Designing a nanobody against a Micrococcales excisionase family protein

The target is an excisionase family DNA binding protein from Micrococcales.

Target sequence: MTQDAVEALLADQPDIMTPQEVADLLRVSHHTIARWRRDGRLRAFDMGRTVRIRKEDLRELLQAAYGQPPKGDDET

Starting nanobody, numbered sequentially rather than by an antibody scheme: DVQLQASGGGSVQAGGSLRLSCVASQNISDIILMGWYRQVPGSQRERVALILVRIEEYAGSVEGRFTISRDNAKNSIYLQMNNLKPEDSAVYYCRAVDFKEYWGQGTQVTVSS

Computed backbone of the complex, before any changes:
Amino acid sequence: MTQDAVEALLADQPDIMTPQEVADLLRVSHHTIARWRRDGRLRAFDMGRTVRIRKEDLRELLQAAYGQPPKGDDET
Amino acid sequence: DVQLQASGGGSVQAGGSLRLSCVASQNISDIILMGWYRQVPGSQRERVALILVRIEEYAGSVEGRFTISRDNAKNSIYLQMNNLKPEDSAVYYCRAVDFKEYWGQGTQVTVSS
Repeated sequence: MTQDAVEALLADQPDIMTPQEVADLLRVSHHTIARWRRDGRLRAFDMGRTVRIRKEDLRELLQAAYGQPPKGDDET
Repeated sequence: DVQLQASGGGSVQAGGSLRLSCVASQNISDIILMGWYRQVPGSQRERVALILVRIEEYAGSVEGRFTISRDNAKNSIYLQMNNLKPEDSAVYYCRAVDFKEYWGQGTQVTVSS
């Protein structure tokens, strides 16, 4: 059920990525990644003094954008 | 909310070409996924072509004949449809996903044999 395009995009990526690595992968600016984090669209965590992004959280964002059936229509 | 307007449909004989356009009401540079779907009355809306970031994906029935593209400067996506067949007749809808999914109103494509 997972979209092949999402898996193709993520296939060679490590489980933990930097914001710059994500920006490069998605062909968006680093500012866009920062905005997505601020807006709650993309989860991130601190590792020492640096920010990291889990590939599984990136996959979730991409799968939602790719148009998988809505998981729910709640208004949270 | 993103507003999408699809245009470019019409009637064409088999073997012909059409170019569909979809114009967004706001900047699409942050939109990760955009694409085209089509629907024949009484059937489910089916995927025709998508762009996920830079990865293009096509339905098998249109691969090699249709080309999706985006132009962020014009806030638009396009579907170039070549070698059209009667089975391509449908209402074509553009789609964009930015946290929520948004759909255009659709544009009719009719291919006569």

Every structure and binding outcome here is computed, and none is measured.

With I32→V and E57→F in place, the binder is predicted to underperform the starting design, which remains the incumbent. Binder I32, in CDR1, rests against target W36, while binder E57, in CDR2, touches target A5 and hydrogen-bonds to target Y66. Valine has less reach and phenylalanine cannot make that bond, so either replacement could hurt. The variant cannot be placed reliably on the target.

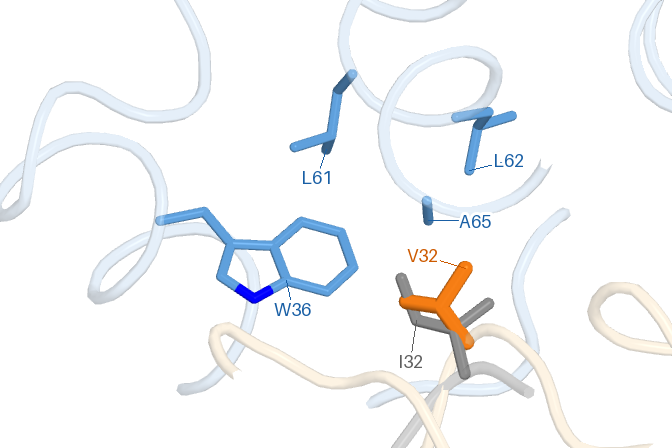
I32→V is shown near target W36, L61, L62 and A65, with the old side chain gray, the new one orange and target residues blue. Each close-up shows one of several predicted models, with close polar atoms joined by dashes; the text counts only contacts that most of the models share.

Within the binder, the D30→G change decreases predicted affinity for the target. This CDR1 aspartate hydrogen-bonds to target T32. Glycine has no side chain to offer and makes the loop more flexible. Either effect could explain the loss, although the variant has no dependable pose to inspect.

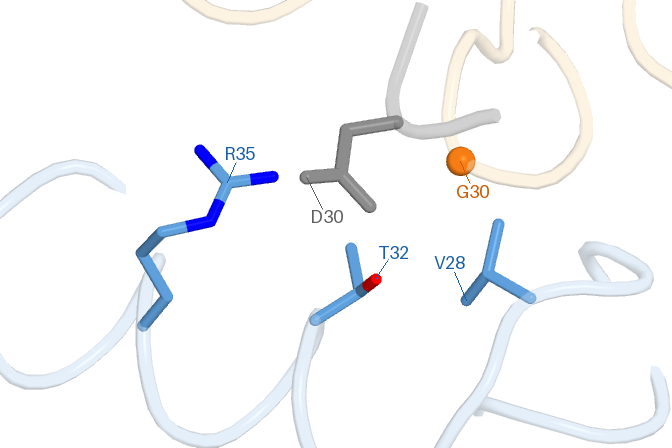
D30→G is shown with target V28, T32 and R35.

As for L33→P with I55→V, the binder ends up binding worse in the model, and its position is uncertain. In the incumbent, CDR1 residue L33 lies against target A65 and Y66, and CDR2 residue I55 against target A5 and L9. Proline constrains the backbone and valine trims a hydrophobic side chain, but this pairing cannot separate their effects.

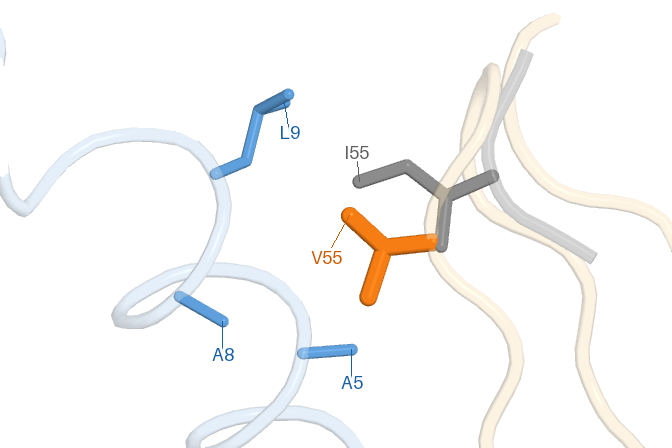
I55→V is shown with target A5, A8 and L9.

R54→Y, compared with the incumbent, is predicted to enhance affinity. Binder R54, in CDR2, sits against target R27, bringing like charges together. Tyrosine keeps that contact without the charge and also reaches target L9. Elsewhere, binder D30 settles against target T32. Relief of repulsion, perhaps helped by the added hydrophobic contact, is the likely reason. This variant becomes the incumbent.

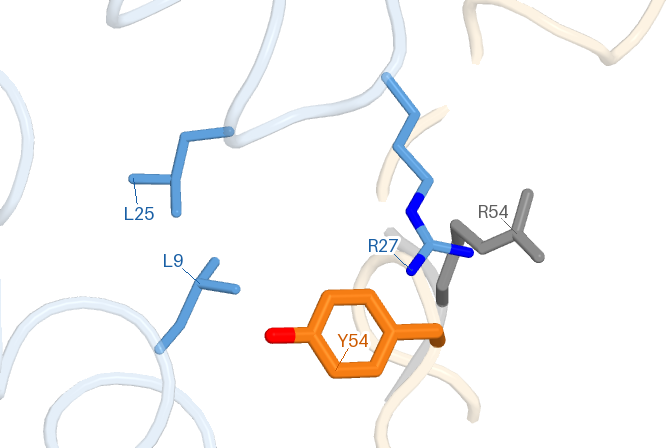
R54→Y is shown with target L9, L25 and R27.

Here I55→V is examined alone, and predicted binding is essentially unaffected. The shorter side chain still meets target A5 and L9 but lets go of A8, and binder D30 fits less closely against target T32. The incumbent keeps isoleucine. This tolerance suggests that proline was the trouble in the earlier pair, though that binder still carried R54.

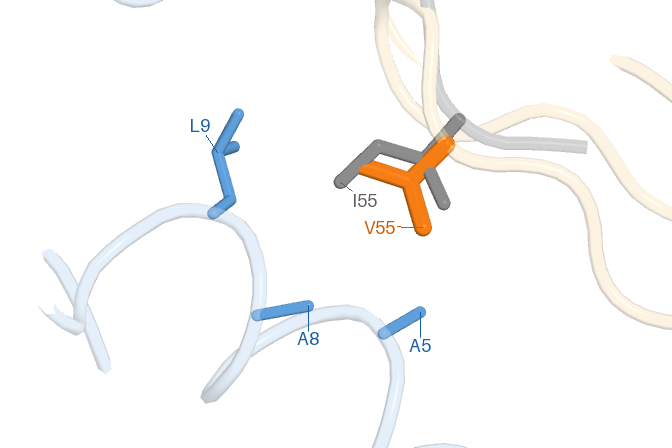
I55→V appears beside target A5, A8 and L9.

With D30→R and V53→G in place, the binder is predicted to fall far short of the incumbent. Binder D30 nestles against target V28 and T32, hydrogen-bonding to T32 and the backbone of target S29. Binder V53, in CDR2, touches target L26 and R27. Arginine reverses the charge and adds length in a snug polar site, while glycine removes a hydrophobic contact. No trustworthy pose emerges, and either could be responsible.

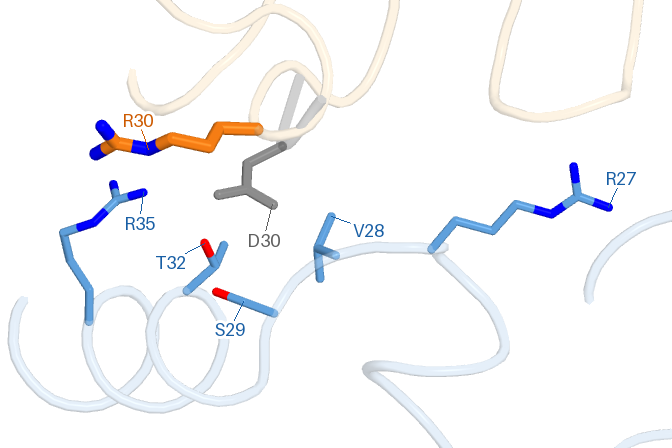
D30→R is shown with target R27, V28, S29, T32 and R35, with the variant laid onto the earlier design's pose.

Within the binder, the K100→G change lowers computed affinity. Neither lysine nor glycine at this CDR3 position holds a lasting contact with the target, so the contacts do not explain the result. An effect on the loop's shape or flexibility is possible.

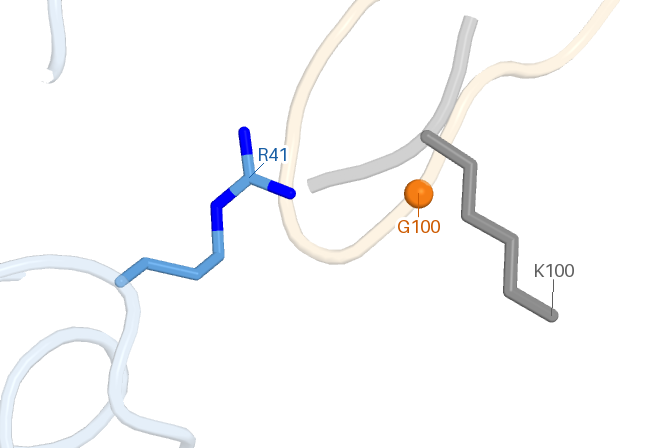
K100→G is shown with target R41.

As for K100→G with E101→Q, the binder is expected to end up binding worse. Neither original CDR3 residue engages the target consistently. The new glutamine only grazes target Q68, while binder R95 loses its hydrogen bond to the backbone of target A65. That loss may contribute, but K100→G is already unfavorable alone, so the result says little about glutamine.

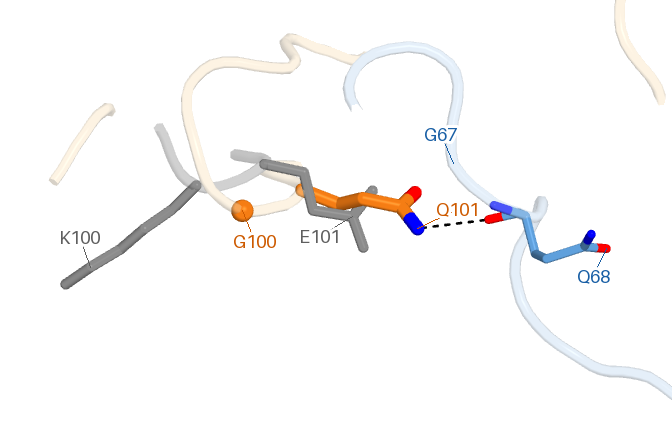
E101→Q and K100→G are shown with target G67 and Q68.

D30→L with V97→F, compared with the incumbent, is predicted to reduce affinity sharply, leaving the binder's placement unresolved. Leucine cannot reproduce the aspartate's hydrogen bonds to target S29 and T32. In CDR3, binder V97 fits against target A65, where a phenyl ring may be too bulky. Both explanations are plausible, and neither is isolated.

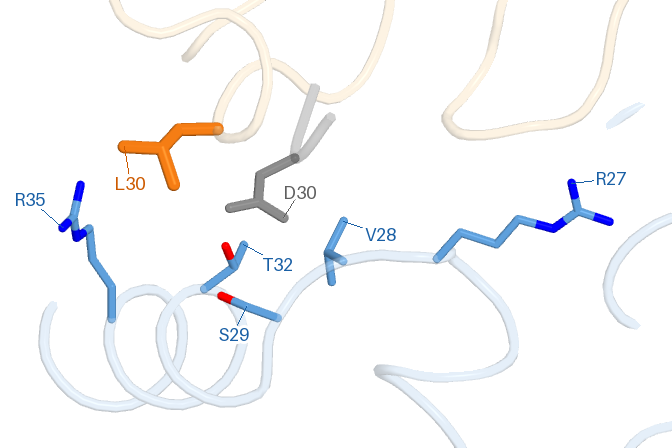
D30→L is shown with target R27, V28, S29, T32 and R35.

Here Y54→E and D98→Y are examined together, and predicted binding is diminished. Binder E54 forms a salt bridge with target R27 but gives up target L9. In CDR3, position 98 trades a salt bridge with target R35 for a hydrogen bond from its own backbone to target W36. Binder F99 gains a backbone hydrogen bond to target R41, and binder D30 loosens against target T32. A new salt bridge has to be weighed against everything surrendered alongside it.

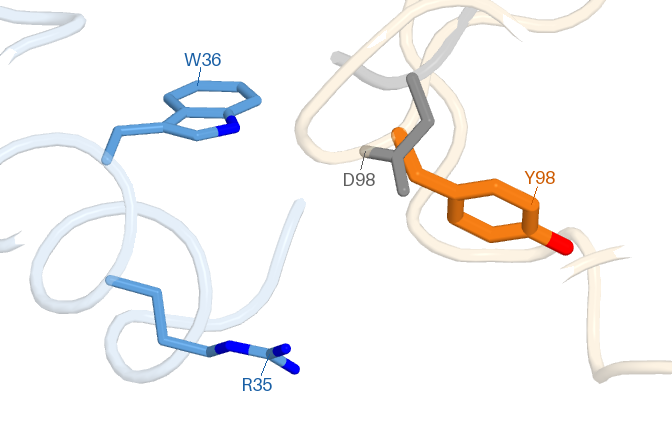
D98→Y is shown with target R35 and W36.

With L52→M and E57→N in place, the modelled binder underperforms the incumbent by a wide margin and finds no reliable pose. Binder L52, in CDR2, covers target A5 and V6. Binder E57 touches target Q3, A5 and Y66, hydrogen-bonding to Y66 and the backbone of target D4 and A5. Asparagine is shorter and uncharged, so it may fail to span this network, while flexible methionine may fit less snugly than leucine.

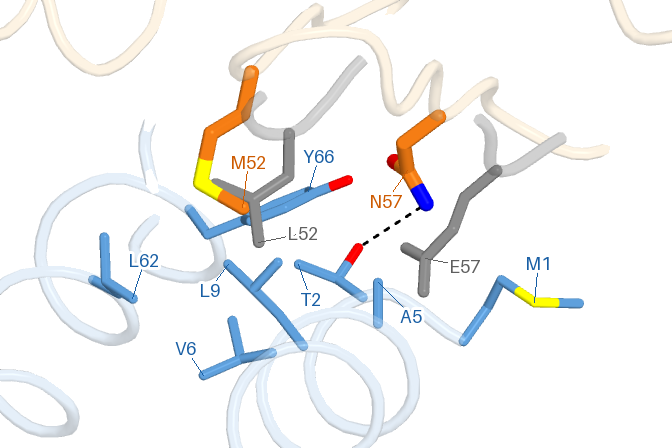
E57→N and L52→M are shown with target residues including A5, V6, L9 and Y66.

Within the binder, the I32→R and R95→L changes greatly decrease predicted affinity. The first puts a charge where isoleucine leans on target W36. The second removes the CDR3 side chain that hydrogen-bonds to the backbone of target A65. Each looks chemically mismatched to its site, but the variant's position is too uncertain to show what happens.

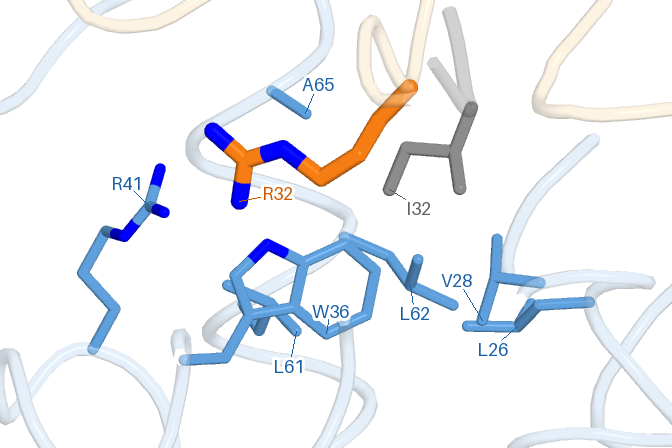
I32→R is shown with target residues including L26, V28, W36 and L61.

As for Y54→R with I55→R, the binder ends up binding far worse in the prediction, with no credible placement. Binder Y54 contacts target L9 and R27, and binder I55 covers target A5, A8 and L9. The arginines would restore a positive charge beside target R27 and put another on a hydrophobic helix face, probably an unfavorable arrangement on both counts.

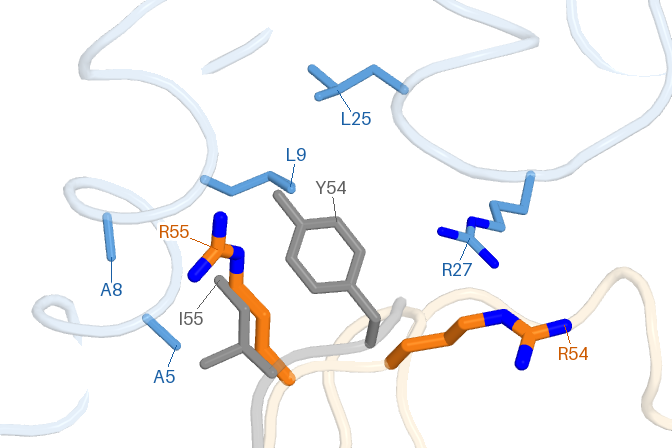
I55→R and Y54→R are shown with target A5, A8, L9, L25 and R27.

V53→G with E101→Q, compared with the incumbent, is predicted to enhance affinity, and both replacements are carried forward. Where valine presses on target L26 and R27, glycine only skims the surface, and the pose shifts. Binder Q101 now lies against target P70, hydrogen-bonds to the backbone of target P69, and bonds through its own backbone to target Q68. Binder S29 gains contact with target V28 and a backbone-to-backbone hydrogen bond with target S29, and binder framework residue Y37 reaches target P70. In exchange, binder D30 loses its close fit with target V28 and T32 and its bond to target S29.

Removing the valine may let the binder reseat itself while glutamine secures the target's loop, but neither earns sole credit. Each also appears in an unfavorable pair above, so a poor pair need not condemn both its members.

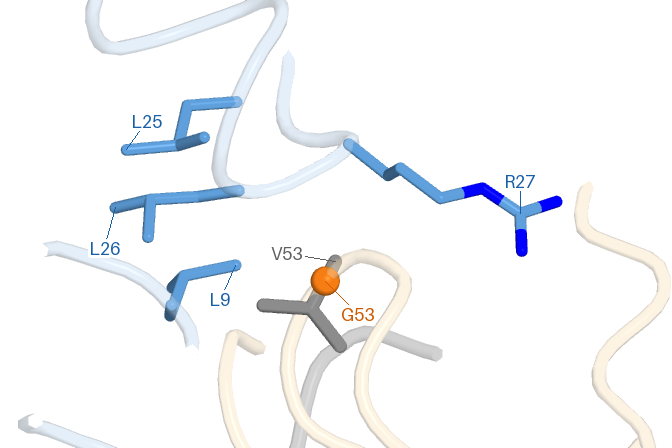
V53→G is shown with target L9, L25, L26 and R27.

Here E57→D is examined, and predicted binding is greatly diminished. Aspartate keeps the charge and the hydrogen bond to target Y66, and touches target A5. However, it loses the bond to the A5 backbone and the close fit against Y66. Backbone NH groups at the start of a helix suit a carboxylate, and glutamate's extra methylene probably supplies the reach to engage that site and the tyrosine together.

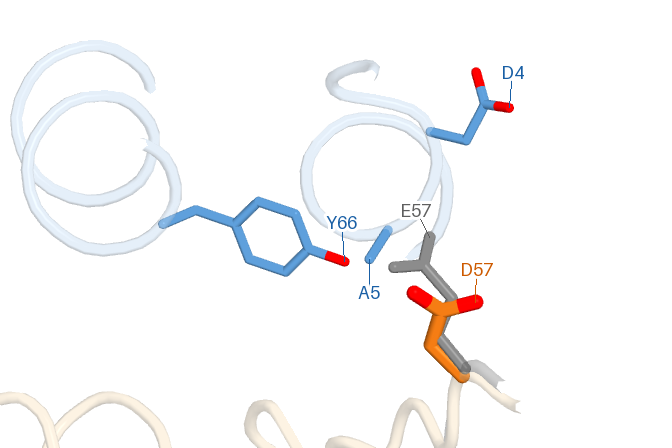
E57→D is shown with target D4, A5 and Y66.

With G53→S and Y54→R in place, the binder is predicted to underperform the incumbent badly, and no pose is dependable. Both incumbent residues only brush target L9, L25 and R27, with the glycine also near target L26. Light contact does not guarantee tolerance: serine may disturb a conformation that glycine allows, and arginine may revive the repulsion from target R27.

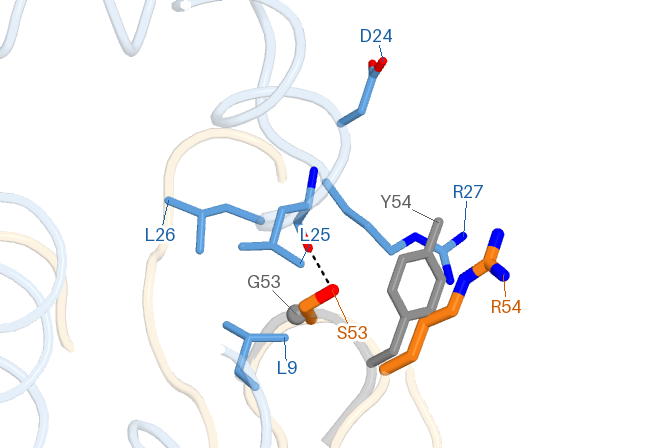
G53→S and Y54→R are shown with target L9, D24, L25, L26 and R27.

Within the binder, the S29→F and G53→F changes steeply decrease computed affinity. Binder F29, in CDR1, still meets target V28 but loses the backbone hydrogen bonds to target S29 and T32. Binder F53 reaches target L26, V28, W36 and L62, and the pose shifts. Binder L52 exchanges target L9 for Y66, and binder Y54 gains target L26 and a bond to the backbone of target L25. Meanwhile, binder I55 leaves target A8, and binder R70 loses its bond to the backbone of target R27. The added hydrophobic contact apparently cannot repay what is displaced.

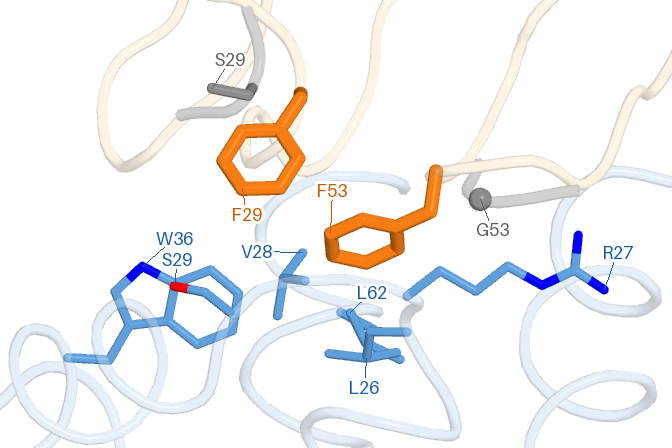
G53→F and S29→F are shown with target L26, R27, V28, S29, W36 and L62, with the old binder laid onto the new pose.

As for I55→V with K100→G, the binder ends up binding better in the model and becomes the incumbent. Valine covers target A5, A8 and L9 just as isoleucine does, and glycine, like lysine, only grazes target Q68. Binder framework residue R70 gains a hydrogen bond from its backbone to target R27, but otherwise the contacts explain little. On the earlier incumbent, I55→V is neutral and K100→G unfavorable, so the benefit may depend on their pairing or on the shifted pose.

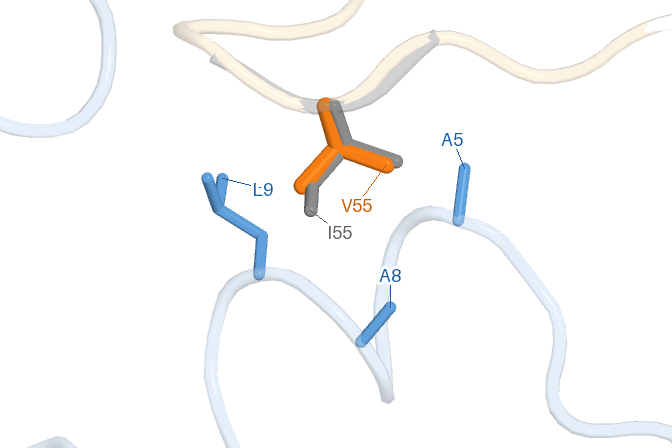
I55→V is drawn alongside target A5, A8 and L9.

L33→Q, compared with the incumbent, is predicted to reduce affinity and is not kept. Leucine spans target A65 and Y66, whereas glutamine retains only Y66. A polar amide is probably a poorer partner for alanine's methyl group than leucine's branched hydrocarbon tip.

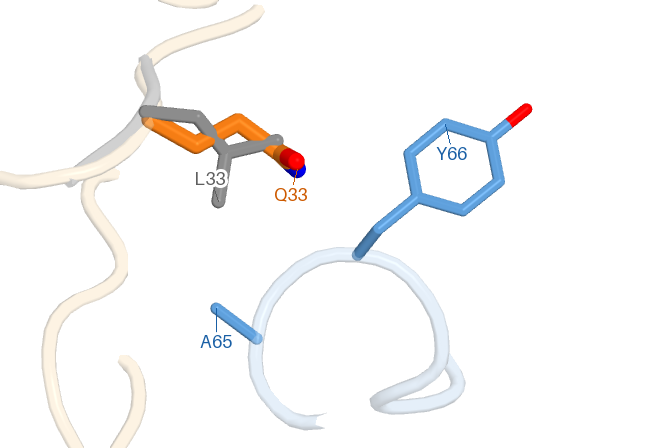
L33→Q is shown with target A65 and Y66.

The best design overall carries V53→G, R54→Y, I55→V, K100→G and E101→Q. It is predicted to bind far better than the starting nanobody, with moderate confidence in its modelled interface.

Final sequence: DVQLQASGGGSVQAGGSLRLSCVASQNISDIILMGWYRQVPGSQRERVALILGYVEEYAGSVEGRFTISRDNAKNSIYLQMNNLKPEDSAVYYCRAVDFGQYWGQGTQVTVSS

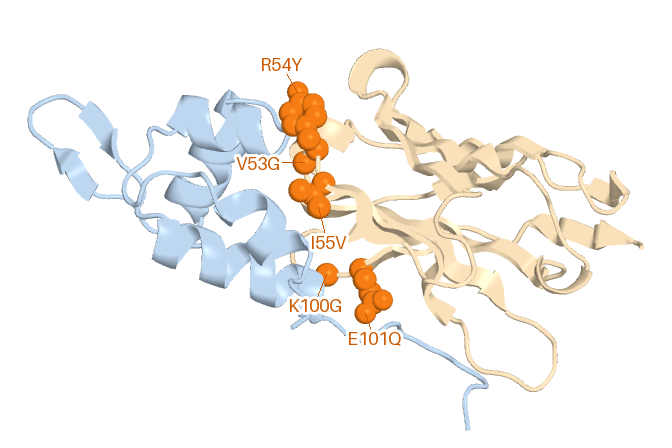
The whole final complex is shown with the target pale blue, the binder pale orange and the side chains that differ from the start as orange spheres.

The predictions favor hydrophobic side chains against this target's helices. Binder I32 and F99 meet target W36 and L61, binder L33, L50 and V97 cover the patch at target A65 and Y66, and binder L52 and V55 cover the face around target A5 and L9. Polar or charged replacements in this group are best avoided, although only L33→Q tests that alone.

Around these patches, the predictions favor precise polar contacts. Binder position 57 needs glutamate's length to join target Y66 and the A5 backbone. Aspartate suits binder position 30, where it ends up hydrogen-bonded to target T32 and salt-bridged to target R35. Binder S29, R70 and N72 hold the target loop from R27 to S29, while binder R95 and Q101 bond to the target backbone from Q68 to K71, and binder Y37 and W103 rest against target P70.

The favored CDR2 has glycine at 53, supported only together with binder Q101, and an uncharged aromatic at 54. Glycine at binder position 100 is favored only alongside V55 in the shifted pose. The predictions argue against positive charge near target R27, against shortening binder E57, and against bulky replacements that gain hydrophobic contact at the expense of backbone hydrogen bonds.